# Design review: a nanobody against pyrimidine/purine nucleoside phosphorylase

The starting design was a 117-residue nanobody set against the β-strands and adjoining loops of a bacterial pyrimidine/purine nucleoside phosphorylase. Every structure and binding effect described here was computed rather than measured. Numbering is sequential along each chain, with no antibody scheme applied.

Target sequence: MSQFDNVSVVKKANLYFDGKCVSHTVTFADGTRKTLGVIFPAALTFNTGAPEIMEINAGVCRVRLAGSDEWKTYGAGQQFDVPGNSSFDIEVTETLDYVCHFG

Starting nanobody: QVQLQESGGGLVQAGGSLRLSCKASGIILRYNNTTWYRQAPGKERELVALISSTGRTRTVDSVKGRFTISRDNVQNTVYLEMNNLKPEDTAVYYCNAKIAPSGEEYWGQGTQVTVSS

Predicted starting complex, target first:
Amino acid sequence: MSQFDNVSVVKKANLYFDGKCVSHTVTFADGTRKTLGVIFPAALTFNTGAPEIMEINAGVCRVRLAGSDEWKTYGAGQQFDVPGNSSFDIEVTETLDYVCHFG
Amino acid sequence: QVQLQESGGGLVQAGGSLRLSCKASGIILRYNNTTWYRQAPGKERELVALISSTGRTRTVDSVKGRFTISRDNVQNTVYLEMNNLKPEDTAVYYCNAKIAPSGEEYWGQGTQVTVSS
Repeated sequence: MSQFDNVSVVKKANLYFDGKCVSHTVTFADGTRKTLGVIFPAALTFNTGAPEIMEINAGVCRVRLAGSDEWKTYGAGQQFDVPGNSSFDIEVTETLDYVCHFG
Repeated sequence: QVQLQESGGGLVQAGGSLRLSCKASGIILRYNNTTWYRQAPGKERELVALISSTGRTRTVDSVKGRFTISRDNVQNTVYLEMNNLKPEDTAVYYCNAKIAPSGEEYWGQGTQVTVSS
């Protein structure tokens, strides 16, 4: 299913990297939070606080986790995990549409 | 594990200067925007200055020309240089980092700046 029902959406957008990555935070009834976002074509590095699952709805990217030399490619219908308190490099070649699960 | 620690606040006479520091552990500040906010008694927290991951800066009109934000990537520290301080600058100053892609937001404990007339 391509939608979340009965959530609160934070009206102010999250802007990162001078607008190359944008998202909105959604809050579920049980207090959990996720972000729905878009990454435009760019090469970026992200921090993680909590562990994350990046669910890709559309687009194409490749990802290299901190401490690894390996790049892995992801597209629609795929996801990748990132450890908490870490970072990852991402190269987006087609605008990425994602859900970030964290916590 | 992620911590932001502000320092450099204090009591200063009007016209004086202070330099605030925000040192981070558990995240690398150059990968995100870092923002200084302030909150005066009885007022809402307001943005003062922002430095982006690419080094672009923005300051609000009320402090433009007096406050400068900068980042030292080696020390993983963001600074707020405050010059020509006025009594209306009296507030607790907070460092904030919001990281992508999760949108998780981290705040320091705050540092008090008091400007006497």

The nanobody's CDR3 loop placed P101 among mostly hydrophobic target side chains, while its K98 and E104 hydrogen bonded to the target on either side. CDR1 lay along target T45 and N47, and CDR2 met the target loop carrying F17 and D18. Each trial modified the incumbent, the best design up to that point.

## CDR3 and the surrounding contacts

Trial 1 made the changes A100P+P101L+E104V. Binder A100 had rested on target Y16 and F46, P101 had occupied the hydrophobic cluster, and E104 had touched target F102 and hydrogen bonded to the backbone of target A50. Predicted affinity decreased sharply. No reliable pose emerged, and the loss could not be assigned to any one change.

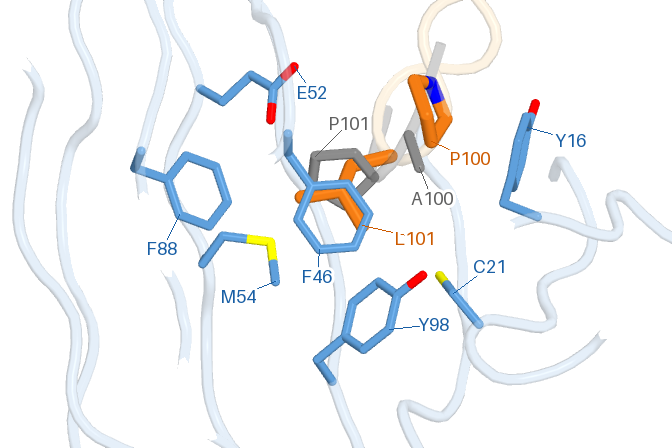
P101L and A100P near target Y16, F46, F88 and Y98, with old side chains in gray, new ones in orange and target residues in blue. Each close-up shows one of several predicted models, with close polar atoms joined by dashes; the text counts only contacts that most of the models share.

Trial 2 tested P101R alone. The proline had contacted target F46, E52, M54, F88, Y98 and C100, and its backbone had hydrogen bonded to target T35. The variant scored far below the incumbent and could not be placed with confidence. A long, charged side chain probably suited this largely nonpolar site poorly, even with target E52 nearby.

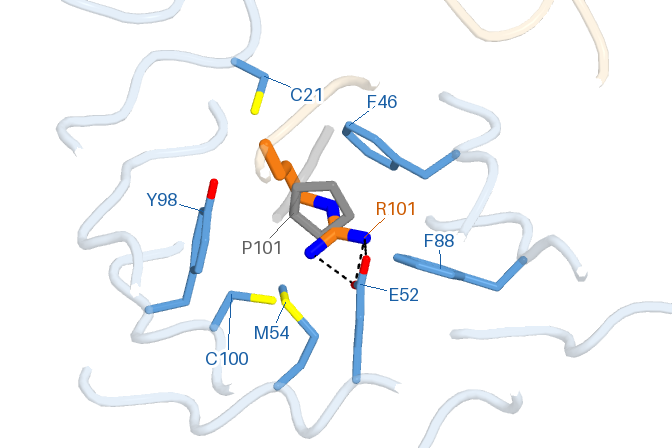
P101R among target F46, E52, M54, F88 and Y98.

In trial 3, I99R replaced an isoleucine lying against target N47 and T48. A large decrease in predicted affinity followed, and the binding mode became uncertain. Although those neighbours are polar, the isoleucine may have provided a close fit that flexible arginine could not reproduce.

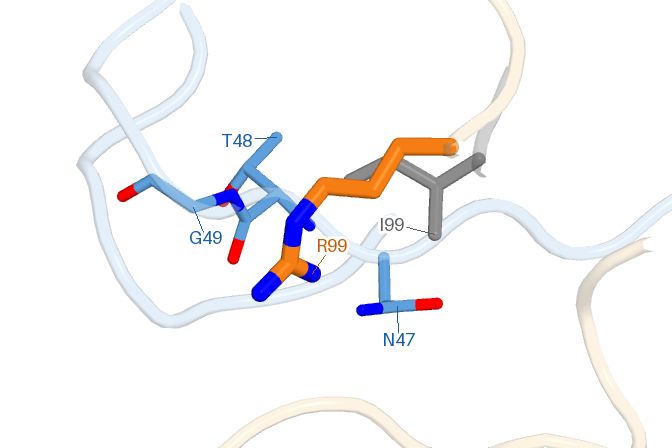
I99R beside target N47, T48 and G49.

Trial 4 combined I27S+P101V+Y106T. Besides the proline in its cluster, this altered I27, which had leaned on target N47, and Y106, which had grazed target G49 and A50. The design scored far below the incumbent. Valine preserved hydrophobic character at 101, but with three changes and no dependable pose, its own effect was unclear.

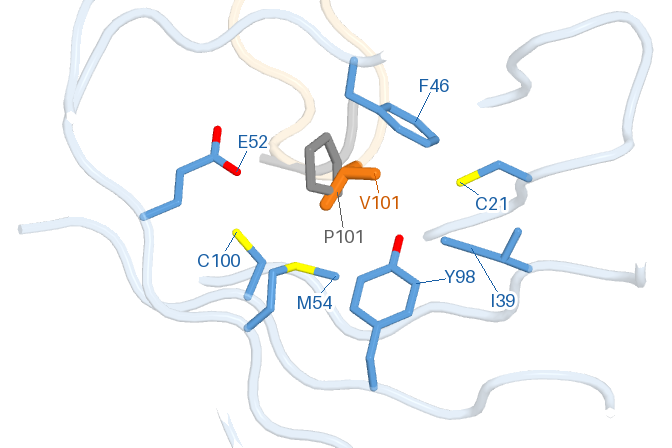
P101V with target I39, F46, M54 and Y98.

Trial 5 introduced I99H, again replacing the isoleucine against target N47 and T48. Predicted affinity decreased steeply, leaving no trustworthy contacts to inspect. Histidine and arginine differ in shape but are both polar, which suggested a preference for an aliphatic side chain here.

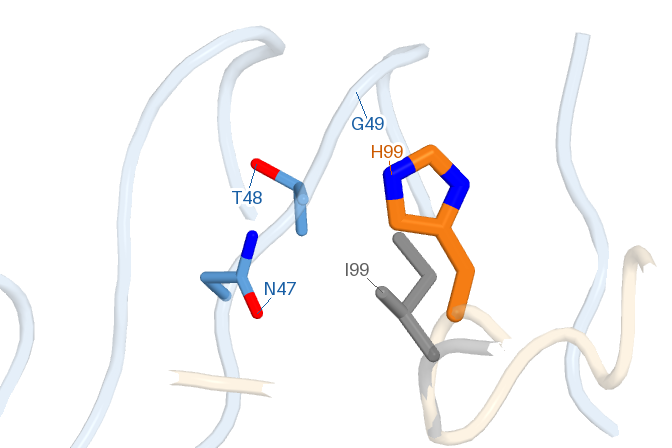
I99H next to target N47, T48 and G49.

Trial 6, S52P+T54V+A100L, replaced two CDR2 residues that had hydrogen bonded to target D18, along with the alanine on target Y16 and F46. It scored far below the incumbent, with its placement unresolved. Losing both hydroxyls, constraining CDR2 with proline or crowding the aromatic rings with leucine could each have contributed.

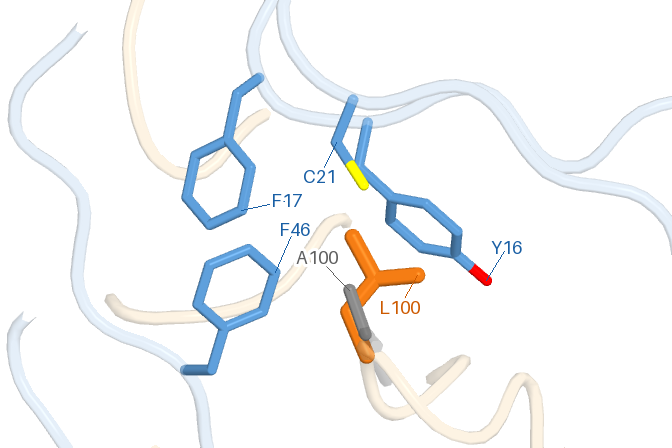
A100L near target Y16, F17 and F46.

For trial 7, the changes were T54Q+I99Q+Y106M. Binder T54 had bonded to target D18, I99 had lain on target N47 and T48, and Y106 had skimmed target G49 and A50. Predicted affinity decreased greatly, and the pose was unreliable. This fitted the earlier polar replacements at 99, though it did not isolate that position.

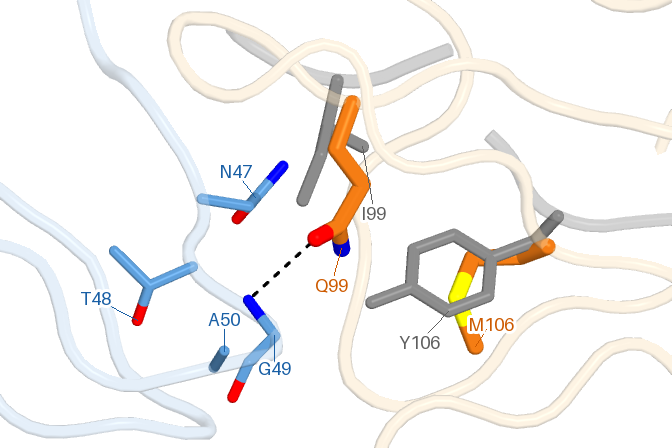
I99Q and Y106M along target N47, T48, G49 and A50.

Trial 8 applied S53N+A100S+P101L, where S53 had touched target F17 and the two CDR3 residues had shared target F46. The result scored far below the incumbent and gave no credible pose. It had P101L in common with trial 1, again accompanied by other changes.

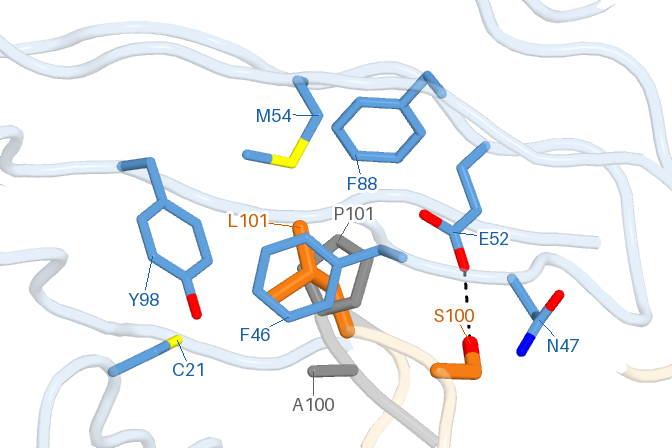
P101L and A100S near target F46, N47, F88 and Y98.

Trial 9 made P101L by itself, replacing the ring seated among target F46, M54, F88 and Y98. Predicted affinity decreased heavily, and the nanobody had no well-defined position. Hydrophobicity alone therefore seemed insufficient: proline's compact shape, its restraint on the backbone, or both probably mattered. The starting design remained the incumbent.

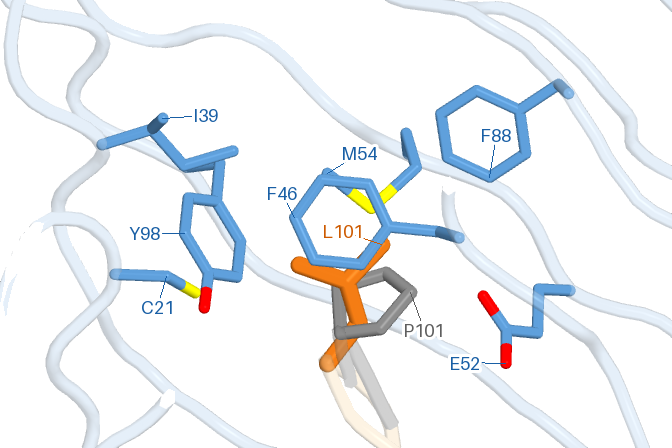
P101L amid target F46, M54, F88 and Y98.

## The strand around target N47 and the patch around F17

Trial 10 brought I28Q into CDR1, at a residue whose backbone had hydrogen bonded to target N47. Predicted affinity increased, and the change was carried forward. Glutamine kept the same bond and added no contact, so the interface did not explain the gain.

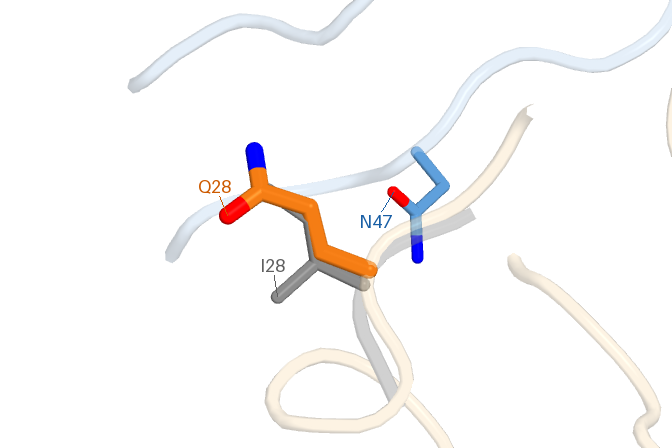
I28Q beside target N47.

Trial 11 tried N32S+S53K+R56Y. Binder N32 had brushed target N47, S53 had rested on target F17, and R56 had only just reached target D18. The variant scored far below the incumbent. S32 and K53 kept their predecessors' contacts, Y56 had no consistent partner, and the backbone of binder I99 gained a hydrogen bond to target Y16. Removing a positive charge near target D18 may have hurt, but these modest shifts did not account for so large a loss.

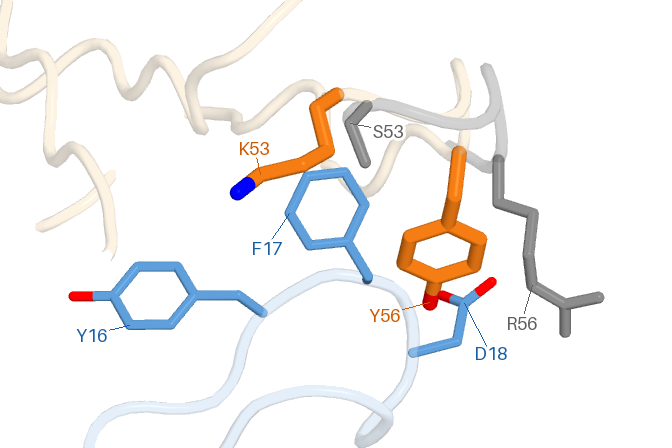
S53K and R56Y by target Y16, F17 and D18.

Trial 12 tested A100P alone, at the alanine against target Y16 and F46. It scored above the incumbent and was kept alongside I28Q. P100 retained both aromatic contacts. Binder P101 gained a backbone hydrogen bond to target Y98 and lost contact with target C100, while binder T54 now touched target F17. Consecutive prolines may have stiffened CDR3 in a suitable shape. In hindsight, A100P alone was unlikely to explain trial 1.

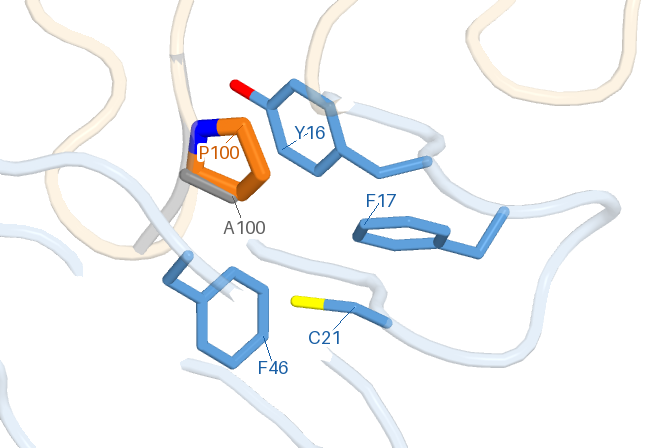
A100P with target Y16, F17, C21 and F46.

## CDR1, CDR2 and the interface rim

Trial 13 made N32F, where the asparagine had made only glancing contact with target N47. Predicted affinity decreased sharply, and no convincing pose was found. The bulky ring may have disturbed CDR1 or its neighbours, since the original contact was too light to explain the loss.

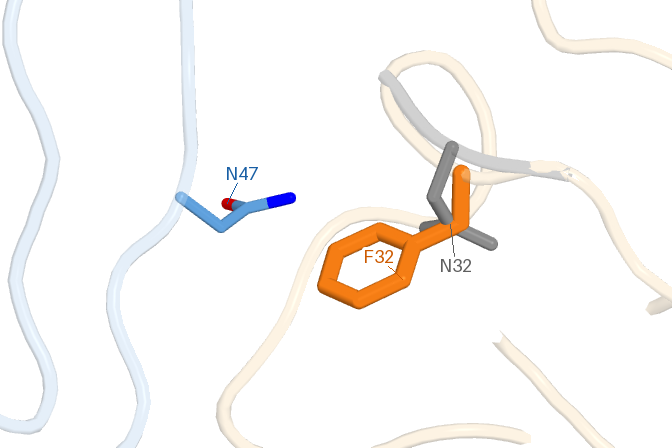
N32F near target N47, with the variant laid onto the earlier design's pose.

In trial 14, G55Y replaced a CDR2 glycine that had no lasting contact with the target. It scored about level with the incumbent and was not adopted. The tyrosine found no regular partner either, consistent with a position that had room to spare.

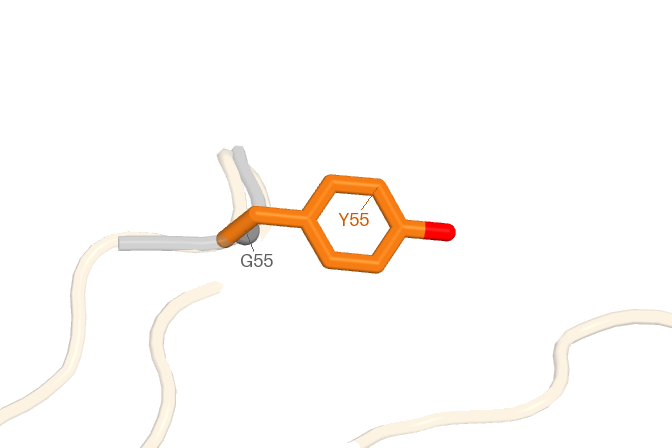
G55Y, with no target residue close enough to be drawn.

Trial 15, Y31N, removed a ring that had lain against target T45 and N47. Predicted affinity was essentially unchanged, and the incumbent stayed. N31 touched target F17 instead, and binder R30 gained a backbone hydrogen bond to target N47. Binder I99 lost contact with target T48, while P101 and the negatively charged E104 both parted from target E52. These gains and losses may have cancelled.

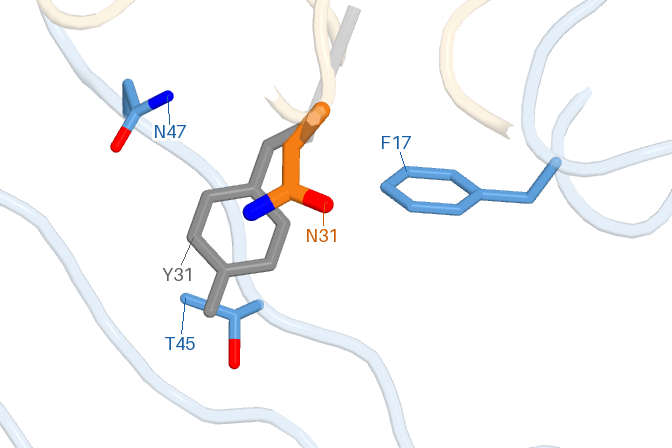
Y31N near target F17, T45 and N47.

Trial 16 combined Y31L+T54G+G55Y. Binder Y31 had contacted target T45 and N47, T54 had touched target F17 and hydrogen bonded to target D18, and G55 had lacked a regular partner. Predicted affinity increased, and all three changes entered the incumbent. L31 lay against target F17 and T45, G54 scarcely reached target D18, and Y55 stayed unengaged. Binder E104 also no longer sat near the like charge of target E52. Leucine's fit, a more flexible CDR2 or reduced repulsion could have helped. G55Y had been neutral alone, and neither of the other changes was isolated.

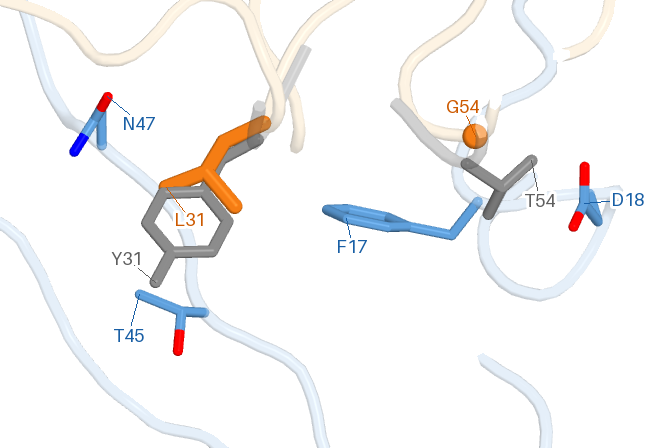
Y31L and T54G with target F17, D18, T45 and N47.

Trial 17 made I27T+L31Y+E104L. Binder I27 had touched target N47, L31 had spanned target F17 and T45, and E104 had engaged target F102 and the A50 backbone. The design scored about even with the incumbent, which was retained. Y31 contacted target F17, T45 and N47, and L104 lay against target A50 and F102. New hydrogen bonds ran from binder T27 and N32 to target N47, and from binder S52 and the R56 backbone to target D18. However, binder P101 and S102 lost backbone bonds to target Y98 and T35, respectively, possibly offsetting those gains.

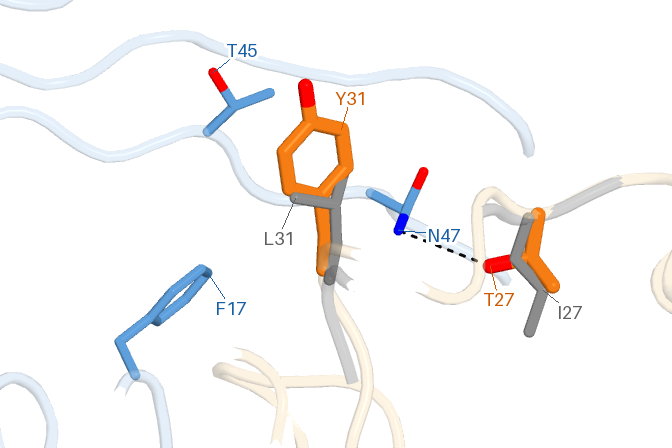
L31Y and I27T beside target F17, T45 and N47.

## The interface as a whole

The best design carried I28Q+Y31L+T54G+G55Y+A100P. It scored far above the starting design, with a confidently predicted interface.

Final nanobody: QVQLQESGGGLVQAGGSLRLSCKASGIQLRLNNTTWYRQAPGKERELVALISSGYRTRTVDSVKGRFTISRDNVQNTVYLEMNNLKPEDTAVYYCNAKIPPSGEEYWGQGTQVTVSS

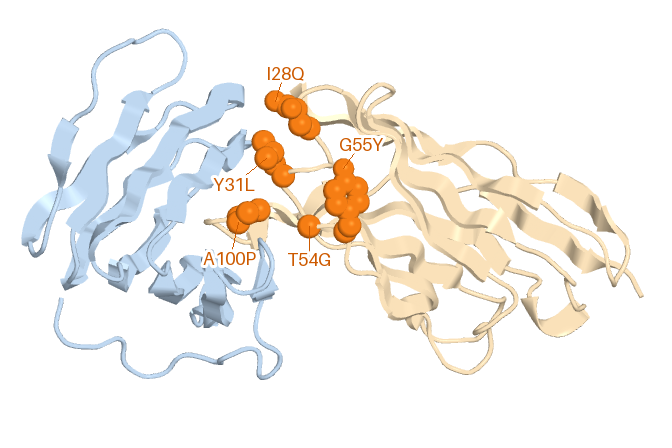
The final complex, with the target in pale blue, the binder in pale orange and side chains that differ from the start as orange spheres.

Above all, the predictions favored a compact, constrained CDR3 against the target's aromatic cluster. That meant proline at binder 101, among target F46, M54, F88 and Y98, and proline over alanine at 100, against target Y16 and F46. Isoleucine was preferred to polar replacements at 99, beside target N47. Hydrogen bonds framed this core, from the loop's backbone to target T35 and Y98, from binder K98 to target N14, and from binder E104 to the backbone of target A50.

The rim allowed more variety. The favored combination had glutamine at binder 28, its backbone bonded to target N47, and leucine at 31 against target F17 and T45. In the final model, binder N33 and S53 hydrogen bonded to the target backbone at L15 and F17, and binder R56 formed a salt bridge with target D18, though none of these three was tested alone. Binder position 55 accepted either glycine or tyrosine.

The predictions argued most clearly against leucine or arginine at binder 101, arginine or histidine at 99, and phenylalanine at 32. They favored preserving the binder's I99–P100–P101 core and its backbone hydrogen bonds while the surrounding loops are varied.